# A minibinder against ribosomal protein uL22

The binder covers one face of a β-sheet on large ribosomal subunit protein uL22 from Spirochaetota, along with a neighbouring helix and loop. This surface mixes hydrophobic and polar side chains with several lysines and arginines. Both the structures and the changes in binding described here come from computation, and nothing has been measured.

Target sequence: MPQIRKARKNREEMKMEARAESKFIIVSPKKVWRVTRELRGLTYKNAMEFLREITPKPARIMEKILKSAFFNAIQKDSNLTEDDVVIKTVFVTKGPNYKRMRPRAQGRADIIKKRTSHINVVLGKREEI

Starting binder, 63 residues: SDEELIELAEDFVEDNGMSPEEYQEMKNTKAYDIMGKQVEPELKSYGITFEEYTEAIEDYLNQ

Co-folded model of the target and the binder:
């Protein structure tokens, strides 16, 4: 059922959104969350500064994802600055578990499971009041 | 199985620090469609539908 109010919703739904994802990352979702919980609501500039100062593998992964999303945002609006863009959404989904063989003495091998993640970022324009 | 369903749902909520309000907001965005596409292969490996998964997430969030 079409609605006349659709024009107002369309204007809000047409807000700039730029996204990026990285799939099959061999990092557990919990380890990703420890980095990403700090990022929601930050400007892109502040998020990148935060990530540069920490060392865990998920931080380097998040830098790459955020840079990709920011590049996509600039493609949609070339006048955006790093302060004009905020991190609207960051979420992680569980990927497949991989089995790895770890050699042991006397010809034995252990099987270990490596957890993977799919990581998603959505950037939006800083809210204009 | 039901045990696997509950664990997957709980893990999603905890791995994202998600409140009930944040989850409902996400459902109204493109991120929800992306979530569905990303989790589908894992859900199928457990014999779980996306509808069962999202229902279990909401049940966990509303307790």

At the start, binder N16, A31, I34 and M35 gather around target F91, and binder Q38 hydrogen-bonds to target E21, T93 and N120. Binder E22 and E42 form salt bridges with target R40 and K94, respectively. Each design mutates the parent, meaning the best design so far, and is compared with it.

## A31G

The binder mutation A31G makes the modelled interaction much stronger. In helix 3, the methyl group of A31 rests against target F91, whereas the glycine only grazes F91 and V122. Contacts appear elsewhere: binder M18 reaches target F91, binder M26 reaches target T89, and the backbone of binder K30 hydrogen-bonds to target E17.

Glycine usually costs a helix some stability, but removing the methyl probably lets the binder settle more closely onto the sheet. This design becomes the parent.

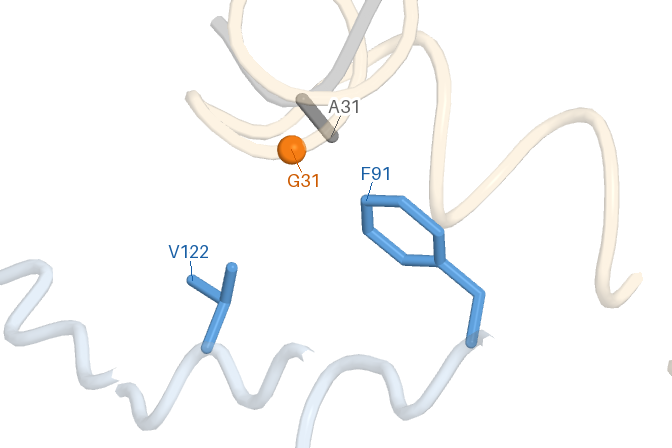
Binder A31G beside target F91 and V122, with the old side chain in gray, the new one in orange and the target's residues in blue. The close-ups each come from a single predicted structure, whose polar contacts are dashed; the text counts only contacts that most of the models share.

## M18W

With M18W, the binder is predicted to bind better. The methionine, in the loop after helix 1, lies against target R40 and F91. The tryptophan keeps the F91 contact, and the backbone of binder N16 gains a hydrogen bond to target W33. A broad, rigid indole may cover the phenyl ring of F91 better than a flexible methionine does. M18W is carried forward with A31G.

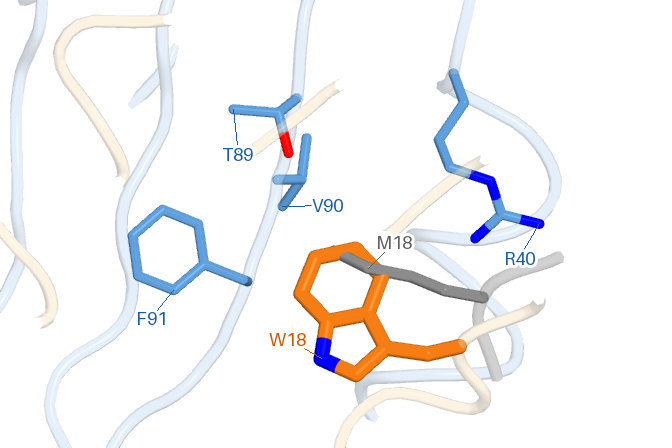
Binder M18W with target R40, T89, V90 and F91.

## N16S

N16S is predicted to destabilize the complex severely. In the parent, N16 in helix 1 contacts target F91 and V92, hydrogen-bonding through its side chain to the V92 backbone and through its own backbone to target W33. The serine variant cannot be placed reliably on the target, so its contacts are unknown. Serine is probably too short to reach the strand backbone as the asparagine amide does. The parent keeps N16.

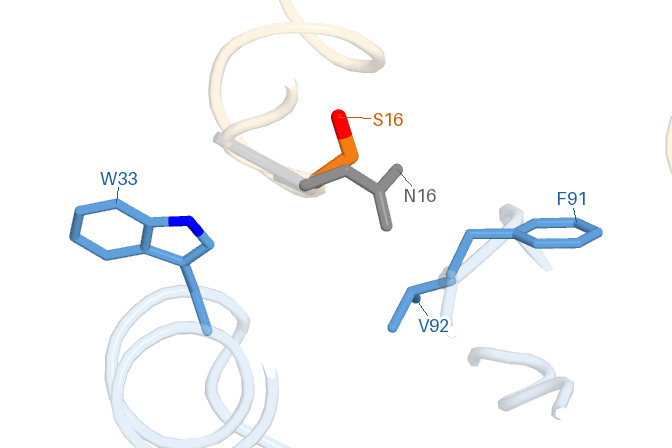
Binder N16S, laid onto the parent's pose, with target W33, F91 and V92.

## E22K

The modelled interaction gets much weaker with E22K. The glutamate in helix 2 forms a salt bridge with target R40, while the lysine hardly meets that arginine. The hydrogen bond from binder N16 to target W33 also disappears. Reversing the charge replaces an attraction with a likely repulsion, and the mutation is dropped.

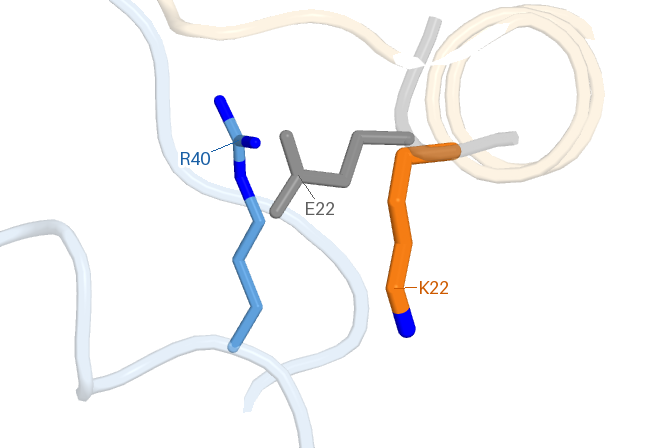
Binder E22K next to target R40.

## W18L

W18L is predicted to bind far worse than the parent. The tryptophan lies against target F91, but the leucine loses that contact and only brushes target R40. Leucine is hydrophobic too, yet its short, branched side chain apparently cannot span the distance from the loop to F91. W18 stays.

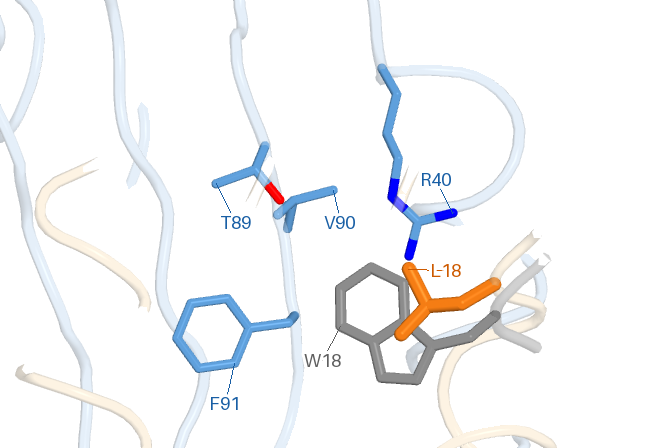
Binder W18L with target R40, T89, V90 and F91.

## M35G

Introducing M35G greatly weakens the modelled interaction. M35 extends from helix 3 onto target F91, and without its side chain the prediction settles on no dependable arrangement of the complex. The glycine probably leaves a gap in the hydrophobic cover over F91, and it may also loosen a helix that already carries G31. The methionine is retained.

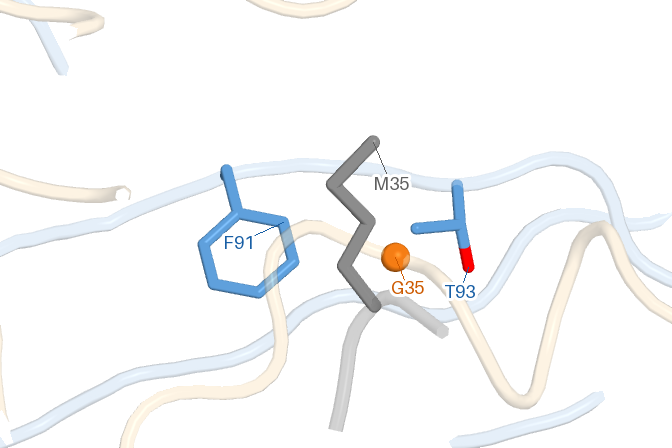
Binder M35G, superimposed on the parent's pose, with target F91 and T93.

## E22R

E22R is predicted to destabilize the complex by a large margin. In place of the glutamate's salt bridge, the arginine lies against target R40, bringing like charges together. Binder D11 gains a contact with target K94, but binder E42 loses its salt bridge to that lysine and binder N16 loses its bond to target W33.

Together with E22K, this suggests that a positive charge is poorly suited to the space beside R40. The parent is unchanged.

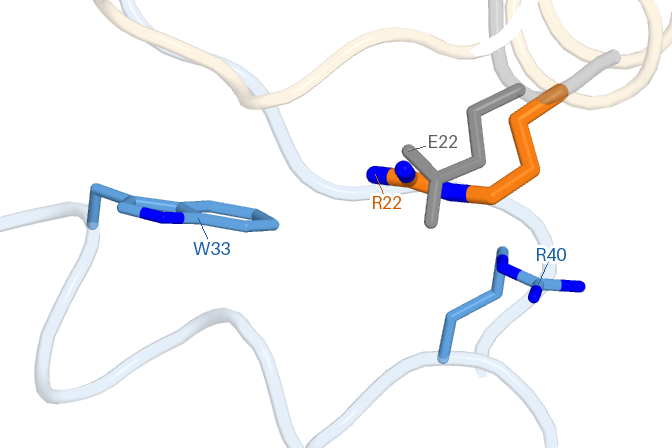
Binder E22R with target W33 and R40.

## E22S+K30S

The pair E22S+K30S is predicted to bind far better. S22 gives up the salt bridge and makes only marginal contact with target R40. In helix 3, K30 lies against target E17 but also near the like charge of target K76. S30 keeps the backbone hydrogen bond to E17 and adds side-chain hydrogen bonds to target E17 and R19. Elsewhere, binder D11 gains a contact with target K94, while the N16 bond to target W33 and the E42 salt bridge to target K94 are lost.

The new hydrogen bonds and relief from repulsion offer a plausible explanation, although neither mutation is tested alone. The salt bridge to R40 is evidently dispensable in this combination, which points to the added positive charge as the trouble with E22K and E22R. Both serines join A31G and M18W in the parent.

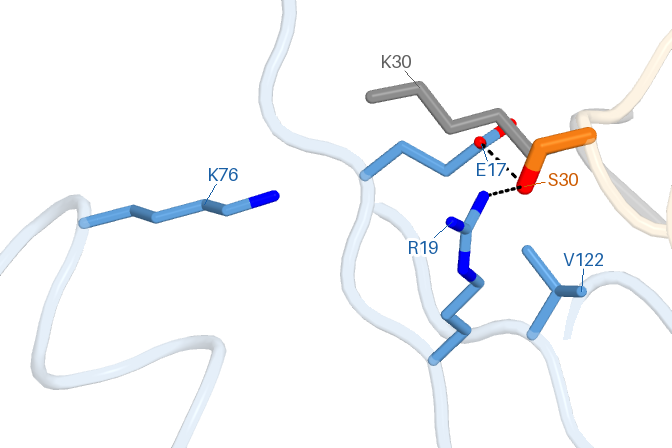
Binder K30S with target E17, R19, K76 and V122.

## Q38A

Q38A makes the modelled interaction far weaker. From helix 3, the glutamine hydrogen-bonds to target E21, T93 and N120 and lies against T93 and H118. Alanine forms none of these bonds and only skims T93, H118 and N120. Binder F12 and I34 pick up contacts on the sheet, while binder D11 loses its salt bridge to target K94 and binder T29 leaves target V122.

An amide can both donate and accept hydrogen bonds, which suits this polar patch, and the added packing does not seem to replace it. Q38 is kept.

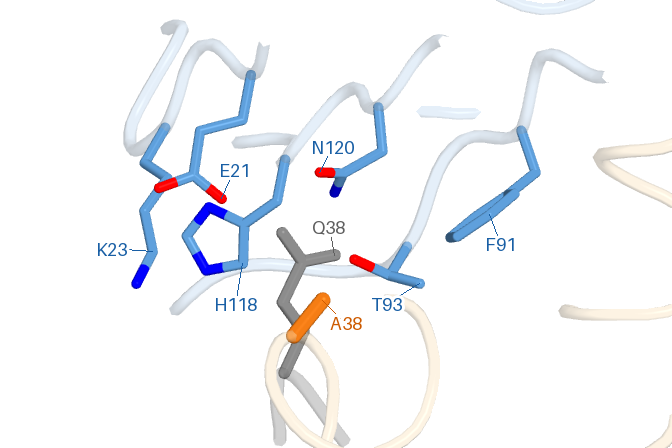
Binder Q38A with target E21, K23, F91, T93, H118 and N120.

## G17I

The G17I design is predicted to bind much worse. G17, in the loop after helix 1, makes only faint contact with target W33 and R40, whereas isoleucine presses against target W33 and R37. The added contacts do not explain the loss. Glycine permits backbone angles that a β-branched residue resists, so isoleucine may distort the turn between binder N16 and W18. The mutation is not kept.

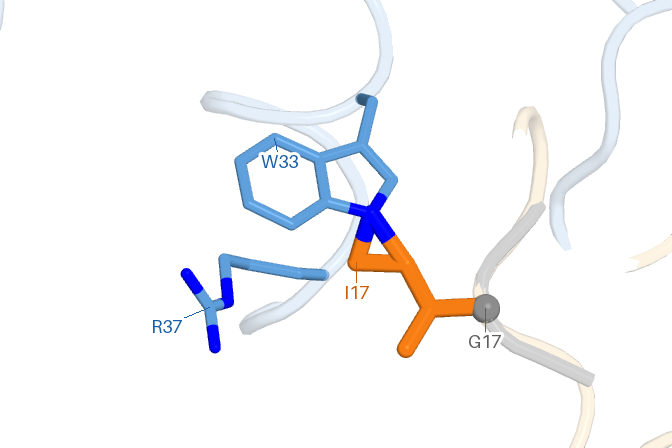
Binder G17I with target W33 and R37.

## W18Y

With W18Y, the modelled interaction gets markedly weaker. In the current parent, W18 contacts both target R40 and F91, but tyrosine retains only R40. New contacts from binder T29 to target T89 and from binder I34 to target F91 do not make up for the change.

Methionine and tryptophan both reach F91 from this position, while leucine and tyrosine do not. Reaching that ring therefore seems to matter more than simply being hydrophobic or aromatic. The parent keeps W18.

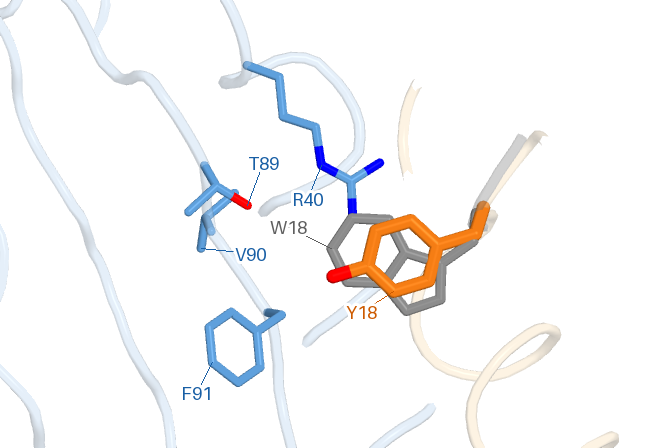
Binder W18Y with target R40, T89, V90 and F91.

## G17F

G17F is predicted to destabilize the complex, though less drastically than G17I. The phenylalanine lies against target W33, which glycine scarcely reaches. At target K94, binder E42 regains its salt bridge and binder D11 loses its packing contact.

Again a larger residue adds contact without a predicted benefit. Both results fit a loop that needs glycine's conformational freedom or small size, and G17 stays.

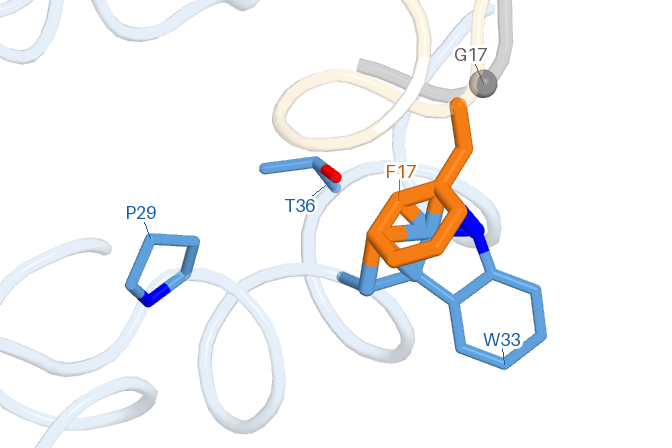
Binder G17F with target P29, W33 and T36.

## D15E+M26D

Together, D15E+M26D make the modelled interaction much weaker. In the parent, D15 in helix 1 touches target P29, and M26 in helix 2 lies across target T89 and F91. The variant's position on the target is too uncertain to read contacts from. Burying an aspartate against F91 would probably be costly, but the longer side chain at position 15 may also contribute. Neither mutation is carried forward.

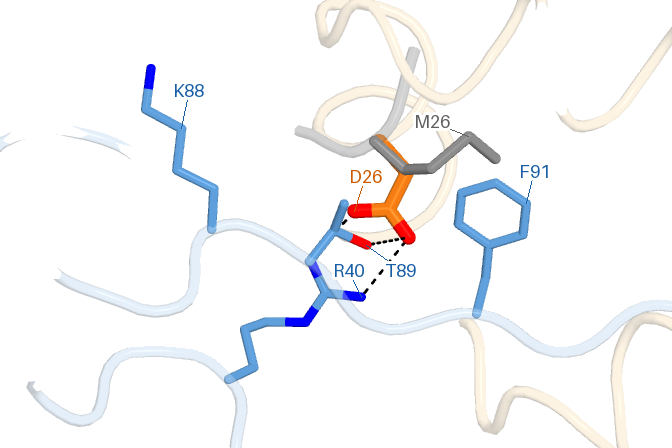
Binder M26D with target R40, K88, T89 and F91.

## N16E+G31Y

N16E+G31Y is predicted to bind far worse. The parent's N16 touches target F91 and hydrogen-bonds to target R40 and the V92 backbone, while G31 sits just at the edge of contact with target F91 and V122. No trustworthy binding arrangement emerges for the variant.

Glutamate lacks the amide's hydrogen-bond donor, and tyrosine adds bulk where even alanine fares worse than glycine. Either could account for the result, and both are discarded.

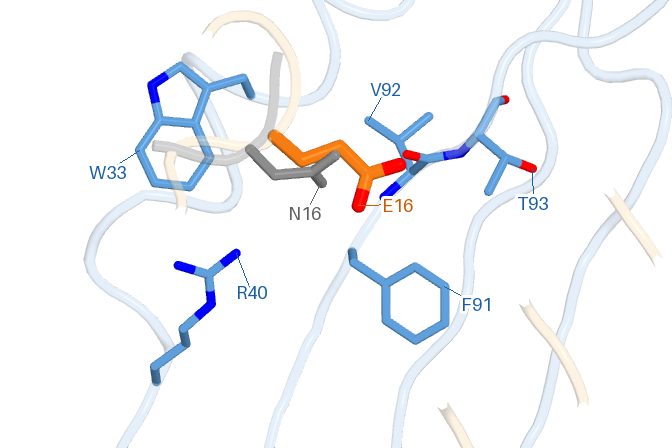
Binder N16E, laid onto the parent's pose, with target W33, R40, F91, V92 and T93.

## M26L

M26L leaves the modelled interaction essentially unchanged. Methionine contacts target T89 and F91, and leucine keeps only F91. This suggests that another hydrophobic side chain can serve here and that the T89 contact contributes little. With no clear gain, the parent keeps M26.

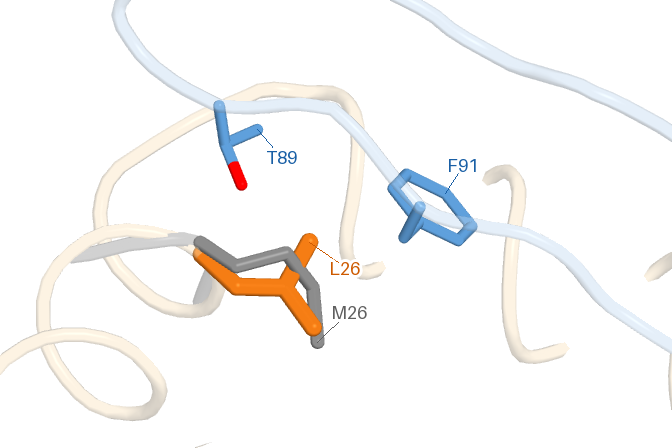
Binder M26L with target T89 and F91.

## L8M+M26L

The L8M+M26L design is predicted to bind about as well as the parent. L8 in helix 1 only grazes target K94, and methionine there makes no consistent contact with the target. L26 again keeps target F91 and loses T89, while binder I34 gains a contact with F91. Since M26L alone is also neutral, position 8 appears to have little influence on this interface. The parent stands.

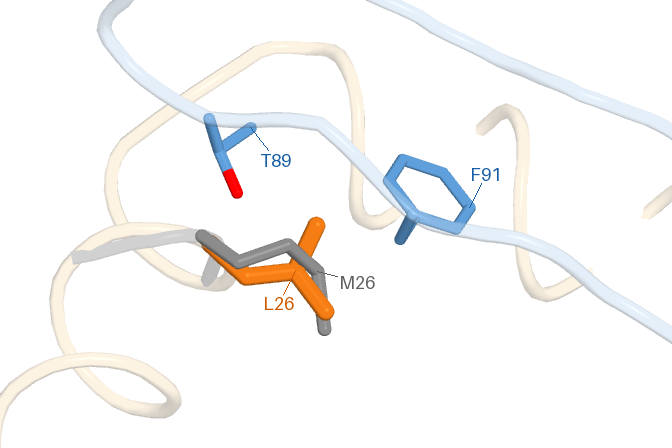
Binder M26L, from the L8M+M26L design, with target T89 and F91.

## The resulting binder

The best design overall is A31G+M18W+E22S+K30S. It is predicted to bind far better than the starting binder, and its interface is modelled with confidence.

Final sequence: SDEELIELAEDFVEDNGWSPESYQEMKNTSGYDIMGKQVEPELKSYGITFEEYTEAIEDYLNQ

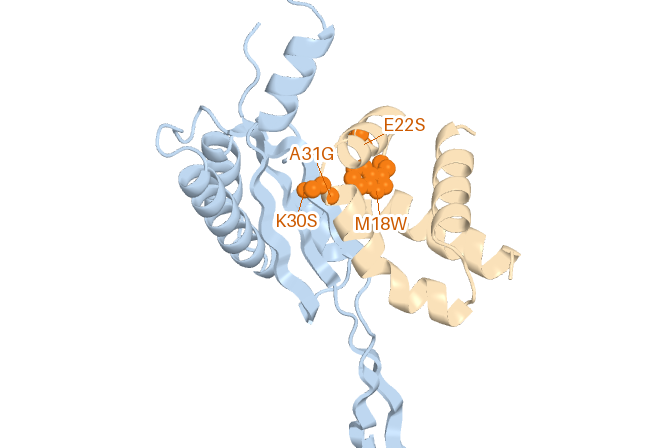
The whole final complex, with the target in pale blue, the binder in pale orange and the side chains that differ from the start as orange spheres.

## What this target wants from a binder

The predictions favor a close hydrophobic fit around target F91, supplied by binder F12, W18, M26 and M35. Tryptophan does best of the residues tried at position 18, methionine and leucine both serve at 26, and methionine far outperforms glycine at 35. At 31, glycine is favored, probably because it lets the binder approach the sheet closely.

Around that centre, the predictions favor well-placed, uncharged polar groups. Binder N16 bonds to the backbone of target V92, and binder Q38 bonds to target E21, T93 and N120. Binder S30 engages target E17 and R19, though its predicted benefit is seen only together with S22.

The changes to avoid, on these predictions, are a positive charge at binder position 22 beside target R40, shortening N16 or Q38, leucine or tyrosine at 18, and bulky side chains in place of G17.